# Designing a minibinder against a bacterial ROK family protein

The residue to know at this site is an aspartate on a target loop, where arginine and glutamine side chains from the binder's first helix converge. The target is a bacterial ROK family protein, and the starting design is an 89-residue minibinder. All structures here are computer models, and every binding effect is predicted from them rather than measured.

Target sequence: MVFMTFGTGLGAGLILDGKLYAGTNDNAGEIGHIRLSEFGPVGYGKSGSFEGFCSGGGIAQIAKMKVLERLQMGQKVGFCKTPDDLGKLDAKAVAAAADAGDKLALEIYAESGRKLGAGLSIIVDILNPQAIVIGSIFTRSRNLLWKHARAVLETEALPLARKACKILPAKLGENIGDYAALSVAAYRISQNKL

Starting binder: SIYVFIFPPDGDGLDTDEGRRAARRATQILALVNYNLLPADGIDDDDDDDVEYSNDDIVEALEKSLPLVSDDNVELKDDIRALIEYLRQ

Predicted starting complex, target first:
């Protein structure tokens, strides 16, 4: 389904003074392309990008690497018993293991959470926003991500700008049916006009 | 006031030019809709995450979005209007 692609690219929608800011050539808000680290999961064709760390695909990449390391050292991993199971790892499986208390799964999400905080700090410092509204995986896995993201945000963001900024879950992000209708219609309309 | 709307993907990003354009358009529309669904004071404790929005609620938010888009951005306005029409069926 096309709406499996909800949040299929870490981008930002920017509402500045009550108006959508699309940028000079409709490329405003491509924050997923920002490099957060020299090395890391690949997102937006870039190793260590904001999208690379803060996506289900990126969490799966981190998980595959960390799990493979444990298995090669002869250690057991409760949510991935053999190397043949590496291809089955996704963000949902890692979240379930983390919710059950698996320490490796918790650390995988902690790494993504710290990089979310780093990316939020850049946005706070550039835009001094009243709010950053986050949907998709953040609303579903907030308990695994937010404490780590907040810890980095409190350290890295300009204190006065951080104090003015609220971090909120998206309203529509939890209603997959509504997402499906919006994204499919917009995608099909855009393609038909080209 | 400045609001930033971020939707980290559940899976991999789609790295074609067409896919990125579609994702950017979807993000813009989701930002506009979510902006118009926020309470007027911008405060939301969000203990009621199981609130469901009808197509009429989404259409109203989309209609409120049209004046928030630059008049020069004809393509986005047309996409919003077509989405309104689709949801009213």
């Amino acid at each position: 389904m096309v709406f499996m692609t909800f949040g299929t690219g870490l981008g930002a929608g920017l509402i500045l003074d009550g108006k959508l800011y699309a940028g000079t050539n409709d490329n405003a808000g491509e924050i997923g392309h920002i490099r957060l680290s020299e090395f890391g999961p690949v997102g937006y064709g870039k190793s260590g990008s904001f999208e690379g760390f803060c996506s289900g695909g990126g969490i799966a990449q981190i998980a595959k690497m960390k799990v493979l390391e444990r298995l090669q050292m002869g250690q057991k991993v409760g949510f991935c018993k053999t190397p043949d199971d590496l291809g089955k790892l996704d963000a949902k499986a890692v979240a379930a293991a983390a919710d059950a208390g698996d320490k490796l799964a918790l650390e995988i999400y902690a790494e993504s959470g710290r990089k979310l905080g780093a990316g939020l700090s850049i946005i706070v410092d550039i835009l001094n926003p009243q709010a950053i509204v986050i949907g998709s995986i953040f609303t579903r896995s907030r308990n695994l991500l937010w404490k780590h993201a907040r810890a980095v945000l409190e350290t890295e963001a300009l204190p006065l700008a951080r104090k003015a900024c609220k971090i909120l879950p998206a309203k529509l992000g939890e209603n997959i049916g509504d997402y499906a209708a919006l994204s499919v219609a917009a995608y099909r309309i855009s393609q038909n006009k080209l | 006031s400045i609001y930033v709307f971020i939707f980290p993907p559940d899976g991999d990003g789609l790295d074609t030019d067409e896919g990125r354009r579609a994702a950017r358009r979807a993000t813009q529309i989701l930002a506009l809709v979510n902006y118009n669904l926020l309470p007027a004071d911008g405060i939301d404790d969000d203990d009621d995450d199981d609130v469901e929005y009808s197509n009429d609620d989404i259409v109203e938010a989309l209609e409120k979005s049209l004046p928030l888009v630059s008049d020069d951005n004809v393509e986005l306005k047309d996409d919003i209007r077509a989405l309104i029409e689709y949801l009213r069926q």

That aspartate is target Asp26. Elsewhere, the binder's N-terminal strand pairs with target strands on both sides, around Gly13 and Ile15 and from Gln130 to Gly135. Each round is compared with the reference, meaning the best design so far.

## Round 1: D12N

Binder Asp12, at the end of the strand, only grazes target Thr8 and Gly57. If D12N is engineered into this binder, the target is predicted to find it an essentially unchanged partner. Asn12 makes no lasting contact, suggesting that the charge contributes little. The starting design remains the reference.

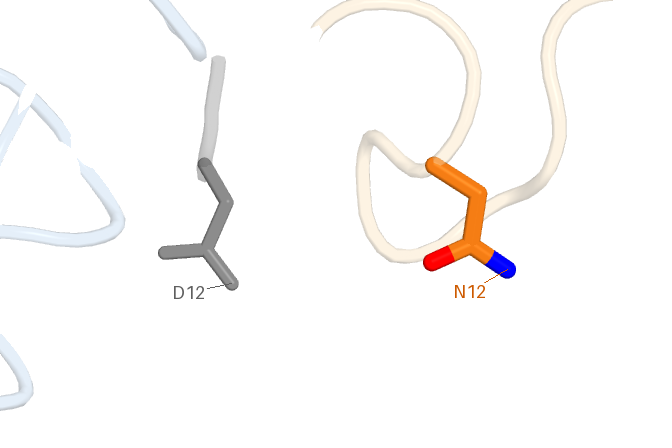
D12N, with the old binder laid onto the new pose, the old side chain gray and the new one orange; target residues, blue in close-ups, are too distant to appear. Dashes in these pictures mark polar contacts in a single prediction; the text goes by what most predictions agree on, which may be fewer bonds.

## Round 2: F7Y, R20V, R24Q and Y86I

Binder Phe7 rests on target Gly135. In the first helix, binder Arg20 meets target Tyr44 and Glu51, while Arg24 forms salt bridges with target Asp26 and Glu30. Binder Tyr86, in the third helix, has no regular partner. Basically, these substitutions push predicted binding downward, and they are dropped.

Tyr7 adds a backbone hydrogen bond to target Gly11, and Ile86 reaches target Ser183. Val20 and Gln24 still touch the target but cannot form salt bridges. Lost charge pairing is a plausible cause, though neither arginine is tested alone.

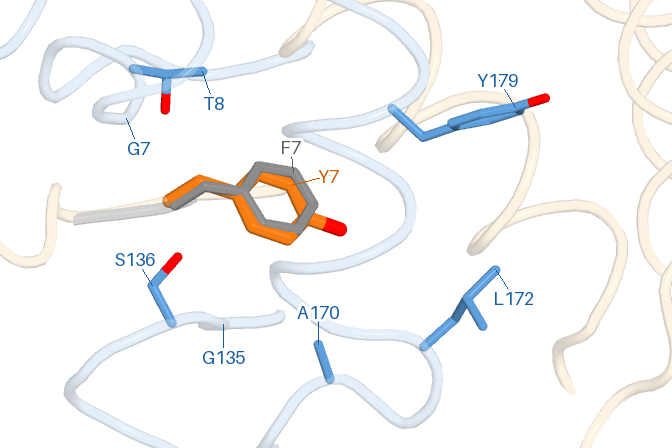
F7Y, with target residues including Gly135, Ser136 and Tyr179.

## Round 3: F7L

This time binder Phe7, lying against target Gly135, changes alone. F7L appears inconsequential for predicted binding, so the reference stands. Leu7 gives up that packing and gains a backbone hydrogen bond to target Gly11. The aromatic ring seems dispensable when another hydrophobic group replaces it.

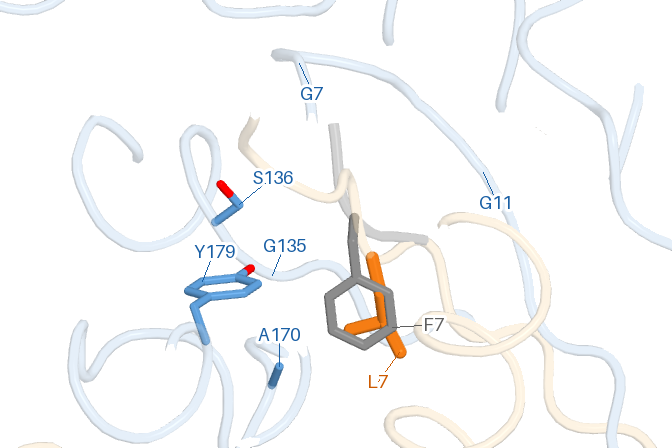
F7L, with target residues including Gly11 and Gly135.

## Round 4: L37F

Binder Leu37, in the first helix, leans on target Lys171. With L37F built in, the target should, by prediction, find the binder much the same partner. Phe37 sits against target Leu172 instead, probably trading one modest contact for another. Leucine stays.

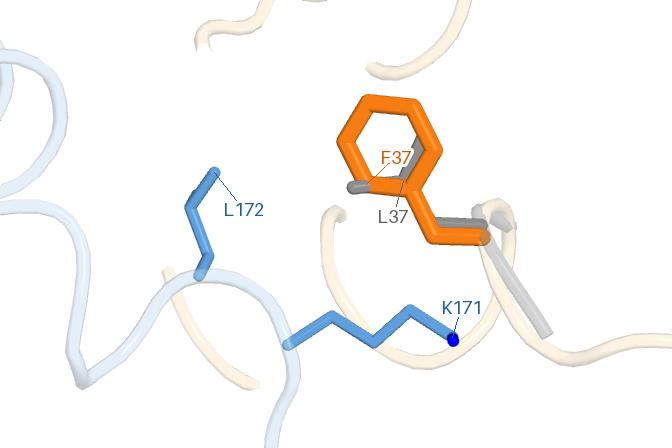
L37F beside target Lys171 and Leu172.

## Round 5: D15A, Y35T, E52L and D78W

Binder Tyr35, in the first helix, covers target Ile15. Binder Asp15 and Glu52 in loops, and Asp78 in the third helix, have no persistent contacts. Basically, the set pushes computed binding downward and is discarded.

The shorter Thr35 hardly reaches Ile15, Leu52 only brushes target Asn175, and Ala15 and Trp78 find no partner. Uncovering the hydrophobic Ile15 may be the cost, but the substitutions cannot be separated.

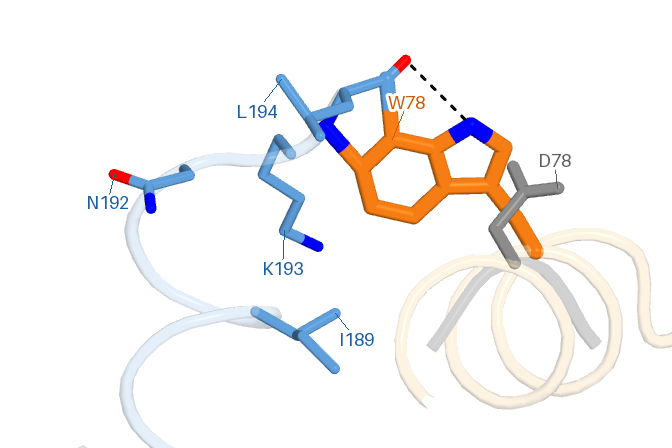
D78W, with target Ile189, Asn192, Lys193 and Leu194.

## Round 6: D12K

This reverses the charge of binder Asp12, which skims target Thr8 and Gly57. D12K appears inconsequential for modelled binding and is not kept. Lys12 holds no contact. With acidic, neutral and basic residues faring alike, charge here seems unimportant in this pose.

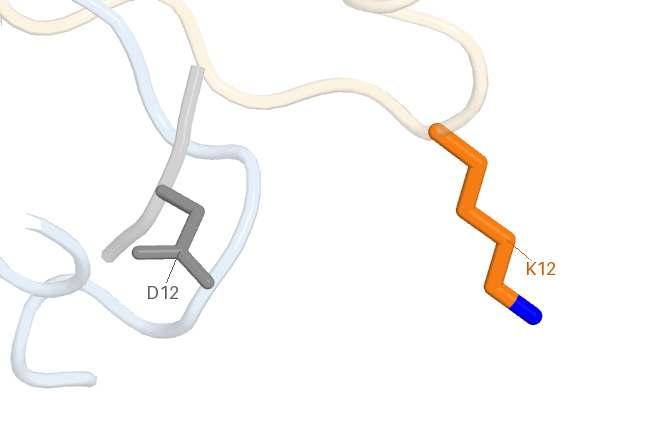
D12K, with the old binder superimposed on the new pose and no target residue near enough to draw.

## Round 7: D79N

Binder Asp79, in the third helix, has no consistent target contact. If D79N is introduced, the target is expected to find the binder neither tighter nor looser. Asn79 just brushes target Val184, presumably too lightly to matter. The reference keeps aspartate.

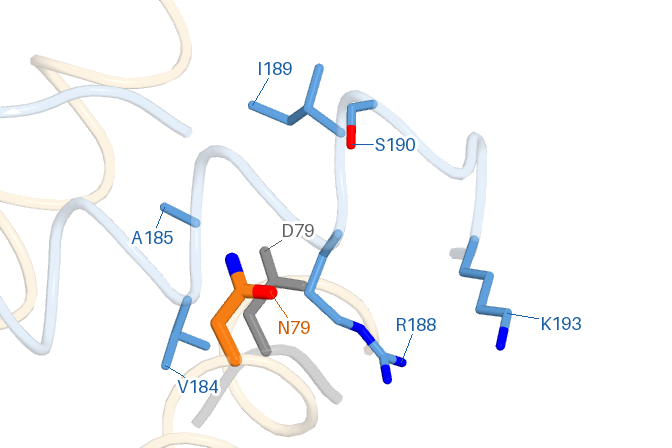
D79N, with target residues including Val184 and Arg188.

## Round 8: N73S

Binder Asn73 sits in a loop, in marginal contact with target Ala22. Basically, N73S pushes predicted binding nowhere, and it is left out. Ser73 is just as marginal, as one might expect when swapping small polar residues at the rim.

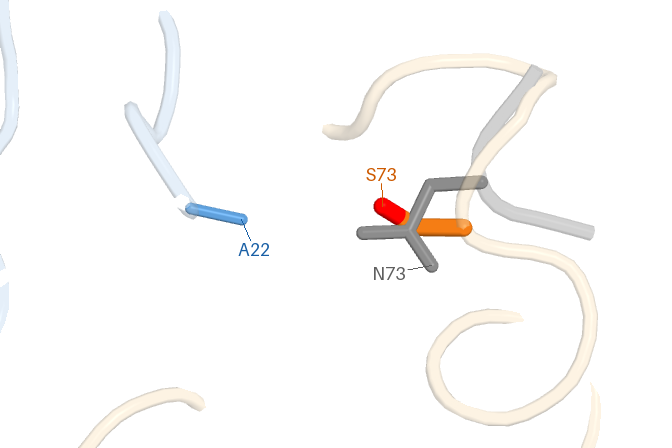
N73S beside target Ala22.

## Round 9: P9V

Binder Pro9, in the strand, nestles against target Thr8, Gly9, Leu10 and Ser55, with a backbone hydrogen bond to Gly56. P9V appears beneficial to predicted binding and becomes the reference.

The pose shifts, and Val9 forms backbone hydrogen bonds with target Thr8 and Gly9 while touching Gly9 and Leu10. Binder Phe7 and Pro8 pick up target Tyr179, although binder Asp10 loses its salt bridge to target Arg140. The likely explanation is that proline has no backbone NH to donate, whereas valine has one and favors an extended strand.

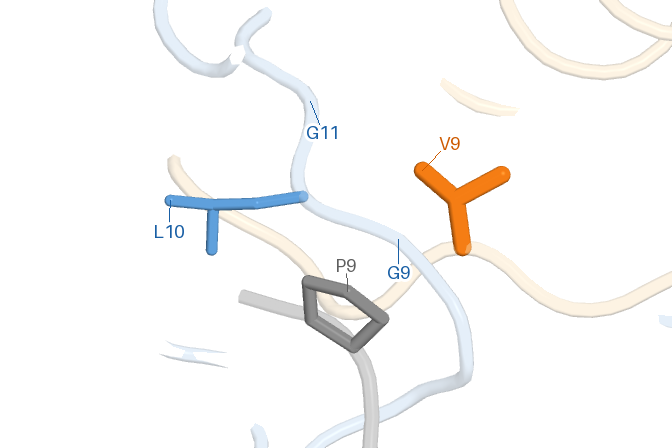
P9V, with target Gly9, Leu10 and Gly11 and the old binder laid onto the new pose.

## Round 10: I43E

Binder Ile43, in a loop, touches target Lys166 in the starting design but has no stable contact in the current reference. Put I43E into this binder, and the target is predicted to find it an equivalent partner. Glu43 also stays unengaged, which probably explains the indifference. It is not carried forward.

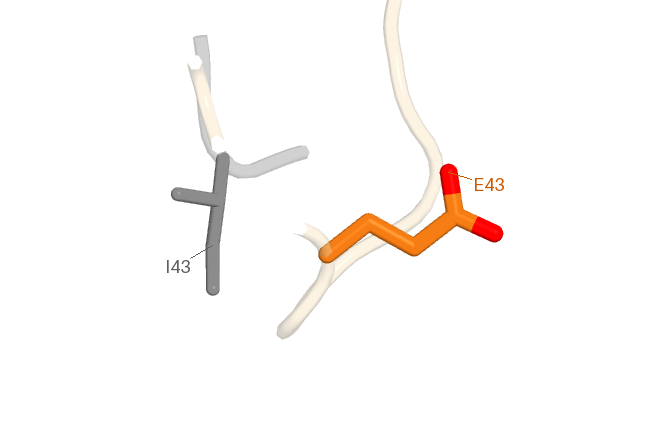
I43E, with the old binder overlaid on the new pose and no target residue within drawing range.

## Round 11: F5A

Binder Phe5 pairs its backbone with target Gly13 and lays its ring against target Ile15 and Val133. Basically, F5A pushes modelled binding downward, so phenylalanine stays.

Ala5 keeps the backbone bond but loses the packing, and binder Tyr3 loses its hydrogen bond to target Gln130. Because this substitution comes alone, it is good evidence that the position needs hydrophobic bulk on top of strand pairing.

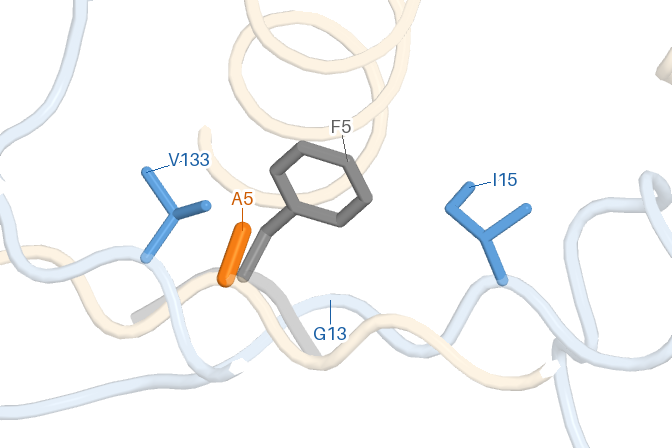
F5A, with target Gly13, Ile15 and Val133.

## Round 12: P8D

Binder Pro8, in the strand, meets target Tyr179 through packing and a backbone hydrogen bond. P8D appears inconsequential for computed binding, and the reference holds.

In a shifted pose, Asp8 hydrogen-bonds to the backbone of target Gly9 and Gly56 and contacts Ser55 and Ser136. Meanwhile, binder positions 7 and 8 let go of Tyr179, and Val9 loses its packing. The gains and losses may simply cancel.

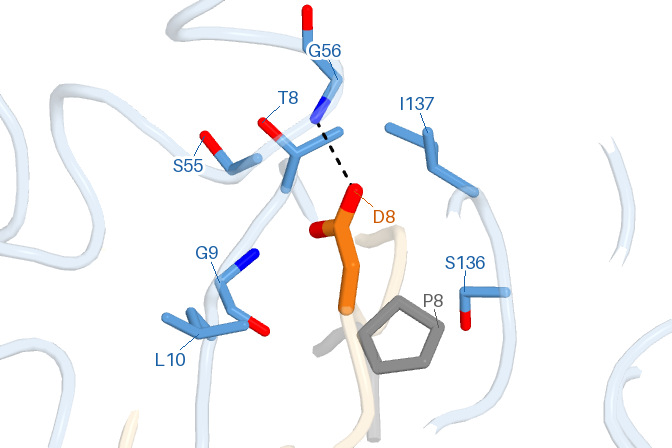
P8D, with target residues including Gly9, Ser55, Gly56 and Ser136.

## Round 13: L14I, Y35D, L37I and Y86L

In the reference, binder Leu14, in the loop after the strand, touches target Thr8. Binder Tyr35 covers target Ile15 and Gly18, Leu37 meets target Lys171, and Tyr86 meets target Ala185. If these substitutions go in together, the target is predicted to find the binder a far looser partner. None is kept.

Ile14 makes only glancing contact, Leu86 disengages, and Ile37 retains Lys171. Asp35 sets a carboxylate against hydrophobic Ile15. The cost of stripping water from that charge is a reasonable suspect, though the other changes may share the blame.

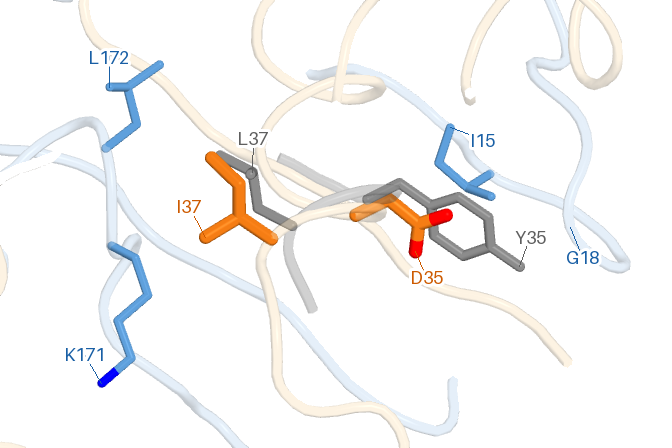
L37I and Y35D, with target Ile15, Gly18, Lys171 and Leu172.

## Round 14: F5S, F7N, A22M and L83R

Binder Phe5 lies on target Ile15 and Val133, and Phe7 on target Gly135 and Tyr179. In the helices, binder Ala22 touches target Tyr187 and Gln191, while Leu83 touches target Leu182, Ala185 and Ile189. Basically, the combination pushes predicted binding downward and is rejected.

The pose moves, with Met22 now against target Ser190 and Arg83 against target Ala186. Ser5 and Asn7 lose all steady contact, backbone bonds included. Making the strand polar probably unseats it, consistent with F5A, but no individual effect is isolated here.

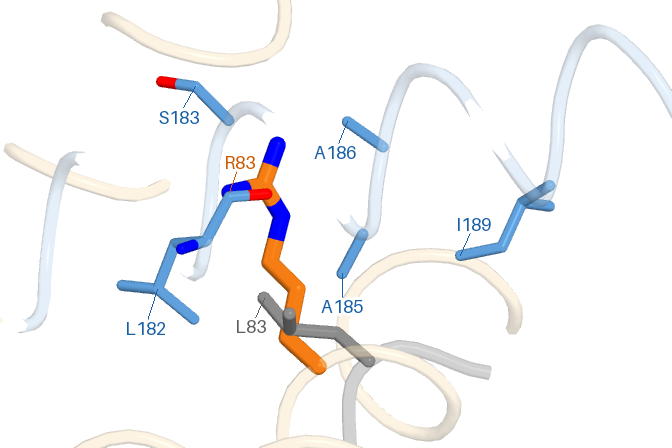
L83R, with target residues including Leu182, Ala186 and Ile189.

## Round 15: D45E

Binder Asp45 lies in an acidic loop and has no regular target partner. D45E appears inconsequential for predicted binding and is not adopted. The longer Glu45 reaches target Lys166 and Leu168 and hydrogen-bonds to the backbone of Ile167. The contacts do not explain why this brings no gain.

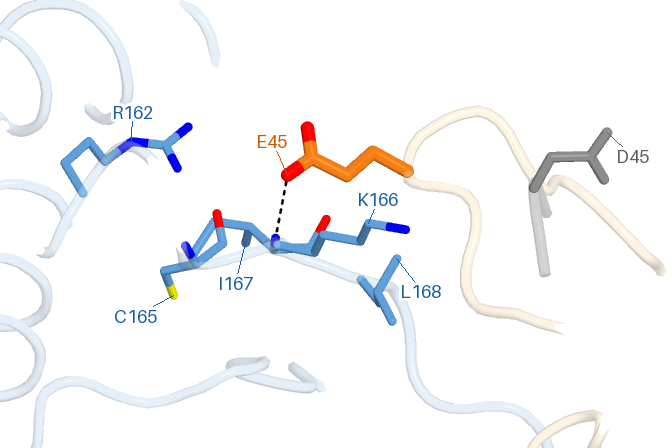
D45E, with target residues including Lys166, Ile167 and Leu168 and the old binder laid onto the new pose.

## Round 16: P8D, D10S, D12P and D47Y

Along the strand, binder Pro8 contacts target Tyr179, Asp10 contacts target Met4 and Thr8, and the Asp12 backbone bonds to target Tyr187. Binder Asp47, in the acidic loop, is unengaged. With this set engineered in, the target is predicted to find the binder a tighter partner. It becomes the reference.

The pose shifts. Asp8 bonds to the backbone of target Gly9 and Gly56, Ser10 rests on target Phe6, and Pro12 on target Met4 and Phe6. Tyr47 spreads over target Leu168, Pro169 and Lys171, hydrogen-bonding to the Pro169 backbone.

Since P8D alone is neutral, the gain seems to need at least one of its companions. Replacing acidic side chains with groups better suited to nonpolar surfaces could help in either region.

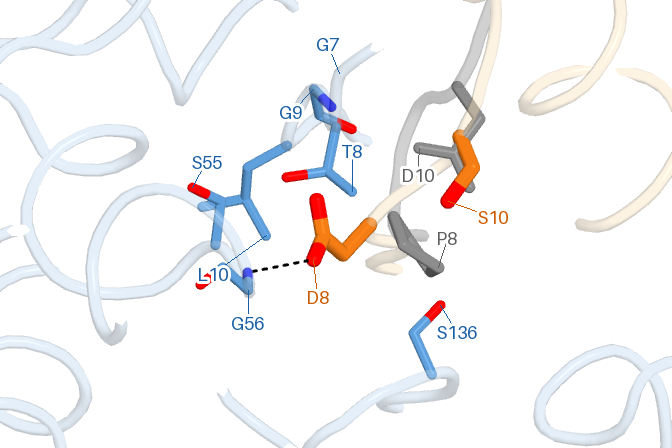
P8D and D10S, with target residues including Thr8, Gly9, Ser55 and Gly56.

## Round 17: L32Q, V33S, P39R and L76S

Binder Leu32, in the first helix, presses against target Ile15 and Leu20. Its neighbor Val33, loop residue Pro39 and third-helix Leu76 only skim target Leu172, Lys171 and Leu20, respectively. Basically, this set pushes computed binding steeply downward, and it is dropped.

Gln32 and Ser33 make only faint contact, Arg39 and Ser76 hold none, and binder Asp8 loses its bond to target Gly9. Lost hydrophobic packing at position 32 may contribute. These polar replacements could also unsettle the binder's own fold.

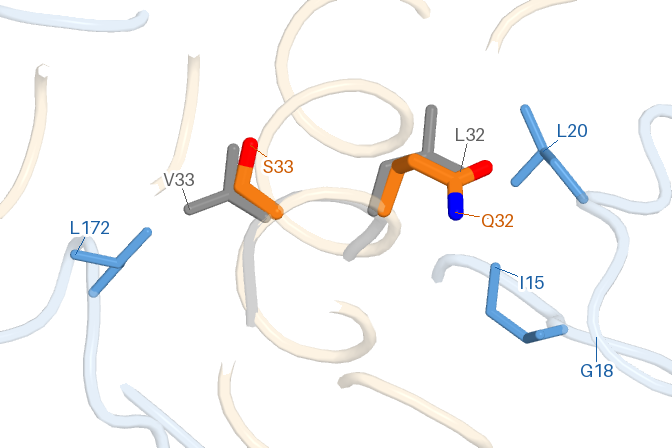
L32Q and V33S, with target Ile15, Gly18, Leu20 and Leu172.

## Round 18: A26K

Binder Ala26, in the first helix, makes no sustained target contact. A26K appears inconsequential for modelled binding, so alanine stays. Lys26 forms a salt bridge with target Asp178, but binder Arg25 loses its bridge to target Asp26, possibly an even trade.

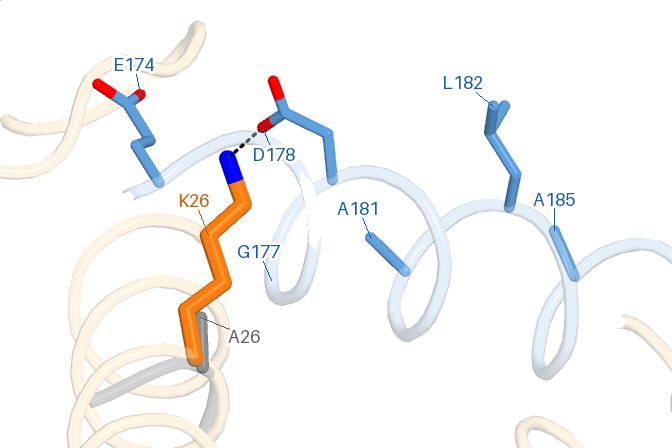
A26K, with target residues including Glu174, Gly177 and Asp178.

## The resulting design: P8D, P9V, D10S, D12P and D47Y

The best design is the reference from round 16, which also carries P9V from round 9. It is predicted to bind better than the start, and its interface is modelled with confidence.

Final binder: SIYVFIFDVSGPGLDTDEGRRAARRATQILALVNYNLLPADGIDDDYDDDVEYSNDDIVEALEKSLPLVSDDNVELKDDIRALIEYLRQ

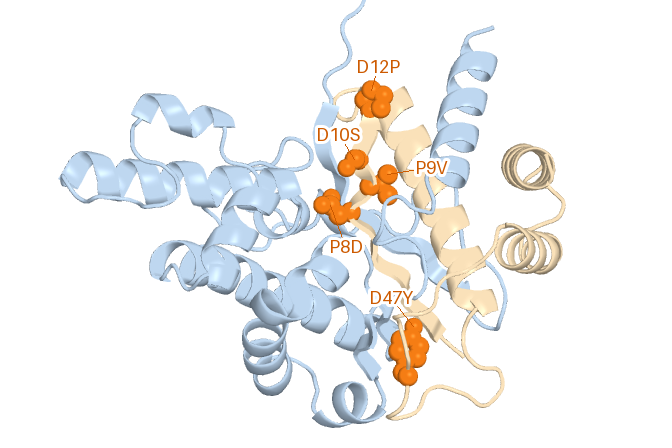
The final complex, with the target pale blue, the binder pale orange and side chains that differ from the start as orange spheres.

## What this target wants from a binder

The predictions favor a strand that pairs on both edges and carries hydrophobic side chains. Binder Phe5 has the clearest support, while Ile2, Val4 and Ile6 are well packed but untested. Position 7 accepts leucine, and position 9 prefers valine to proline, probably for its free backbone NH. Asp8, Ser10, Pro12 and Tyr47 are favored as a group.

On the binder's first helix, the models favor large, mostly nonpolar residues at 32 and 35 over the target's Ile15 and Leu20 patch. They also favor arginines at 20 and 24, facing target Glu51, Asp26 and Glu30. Both preferences are inferred from grouped substitutions.

The changes to avoid, by these predictions, are shrinking binder Phe5, putting small polar or charged groups against target Ile15, and removing those arginines. An extra contact at the rim, as with binder Glu45 or Lys26, does not by itself improve predicted binding.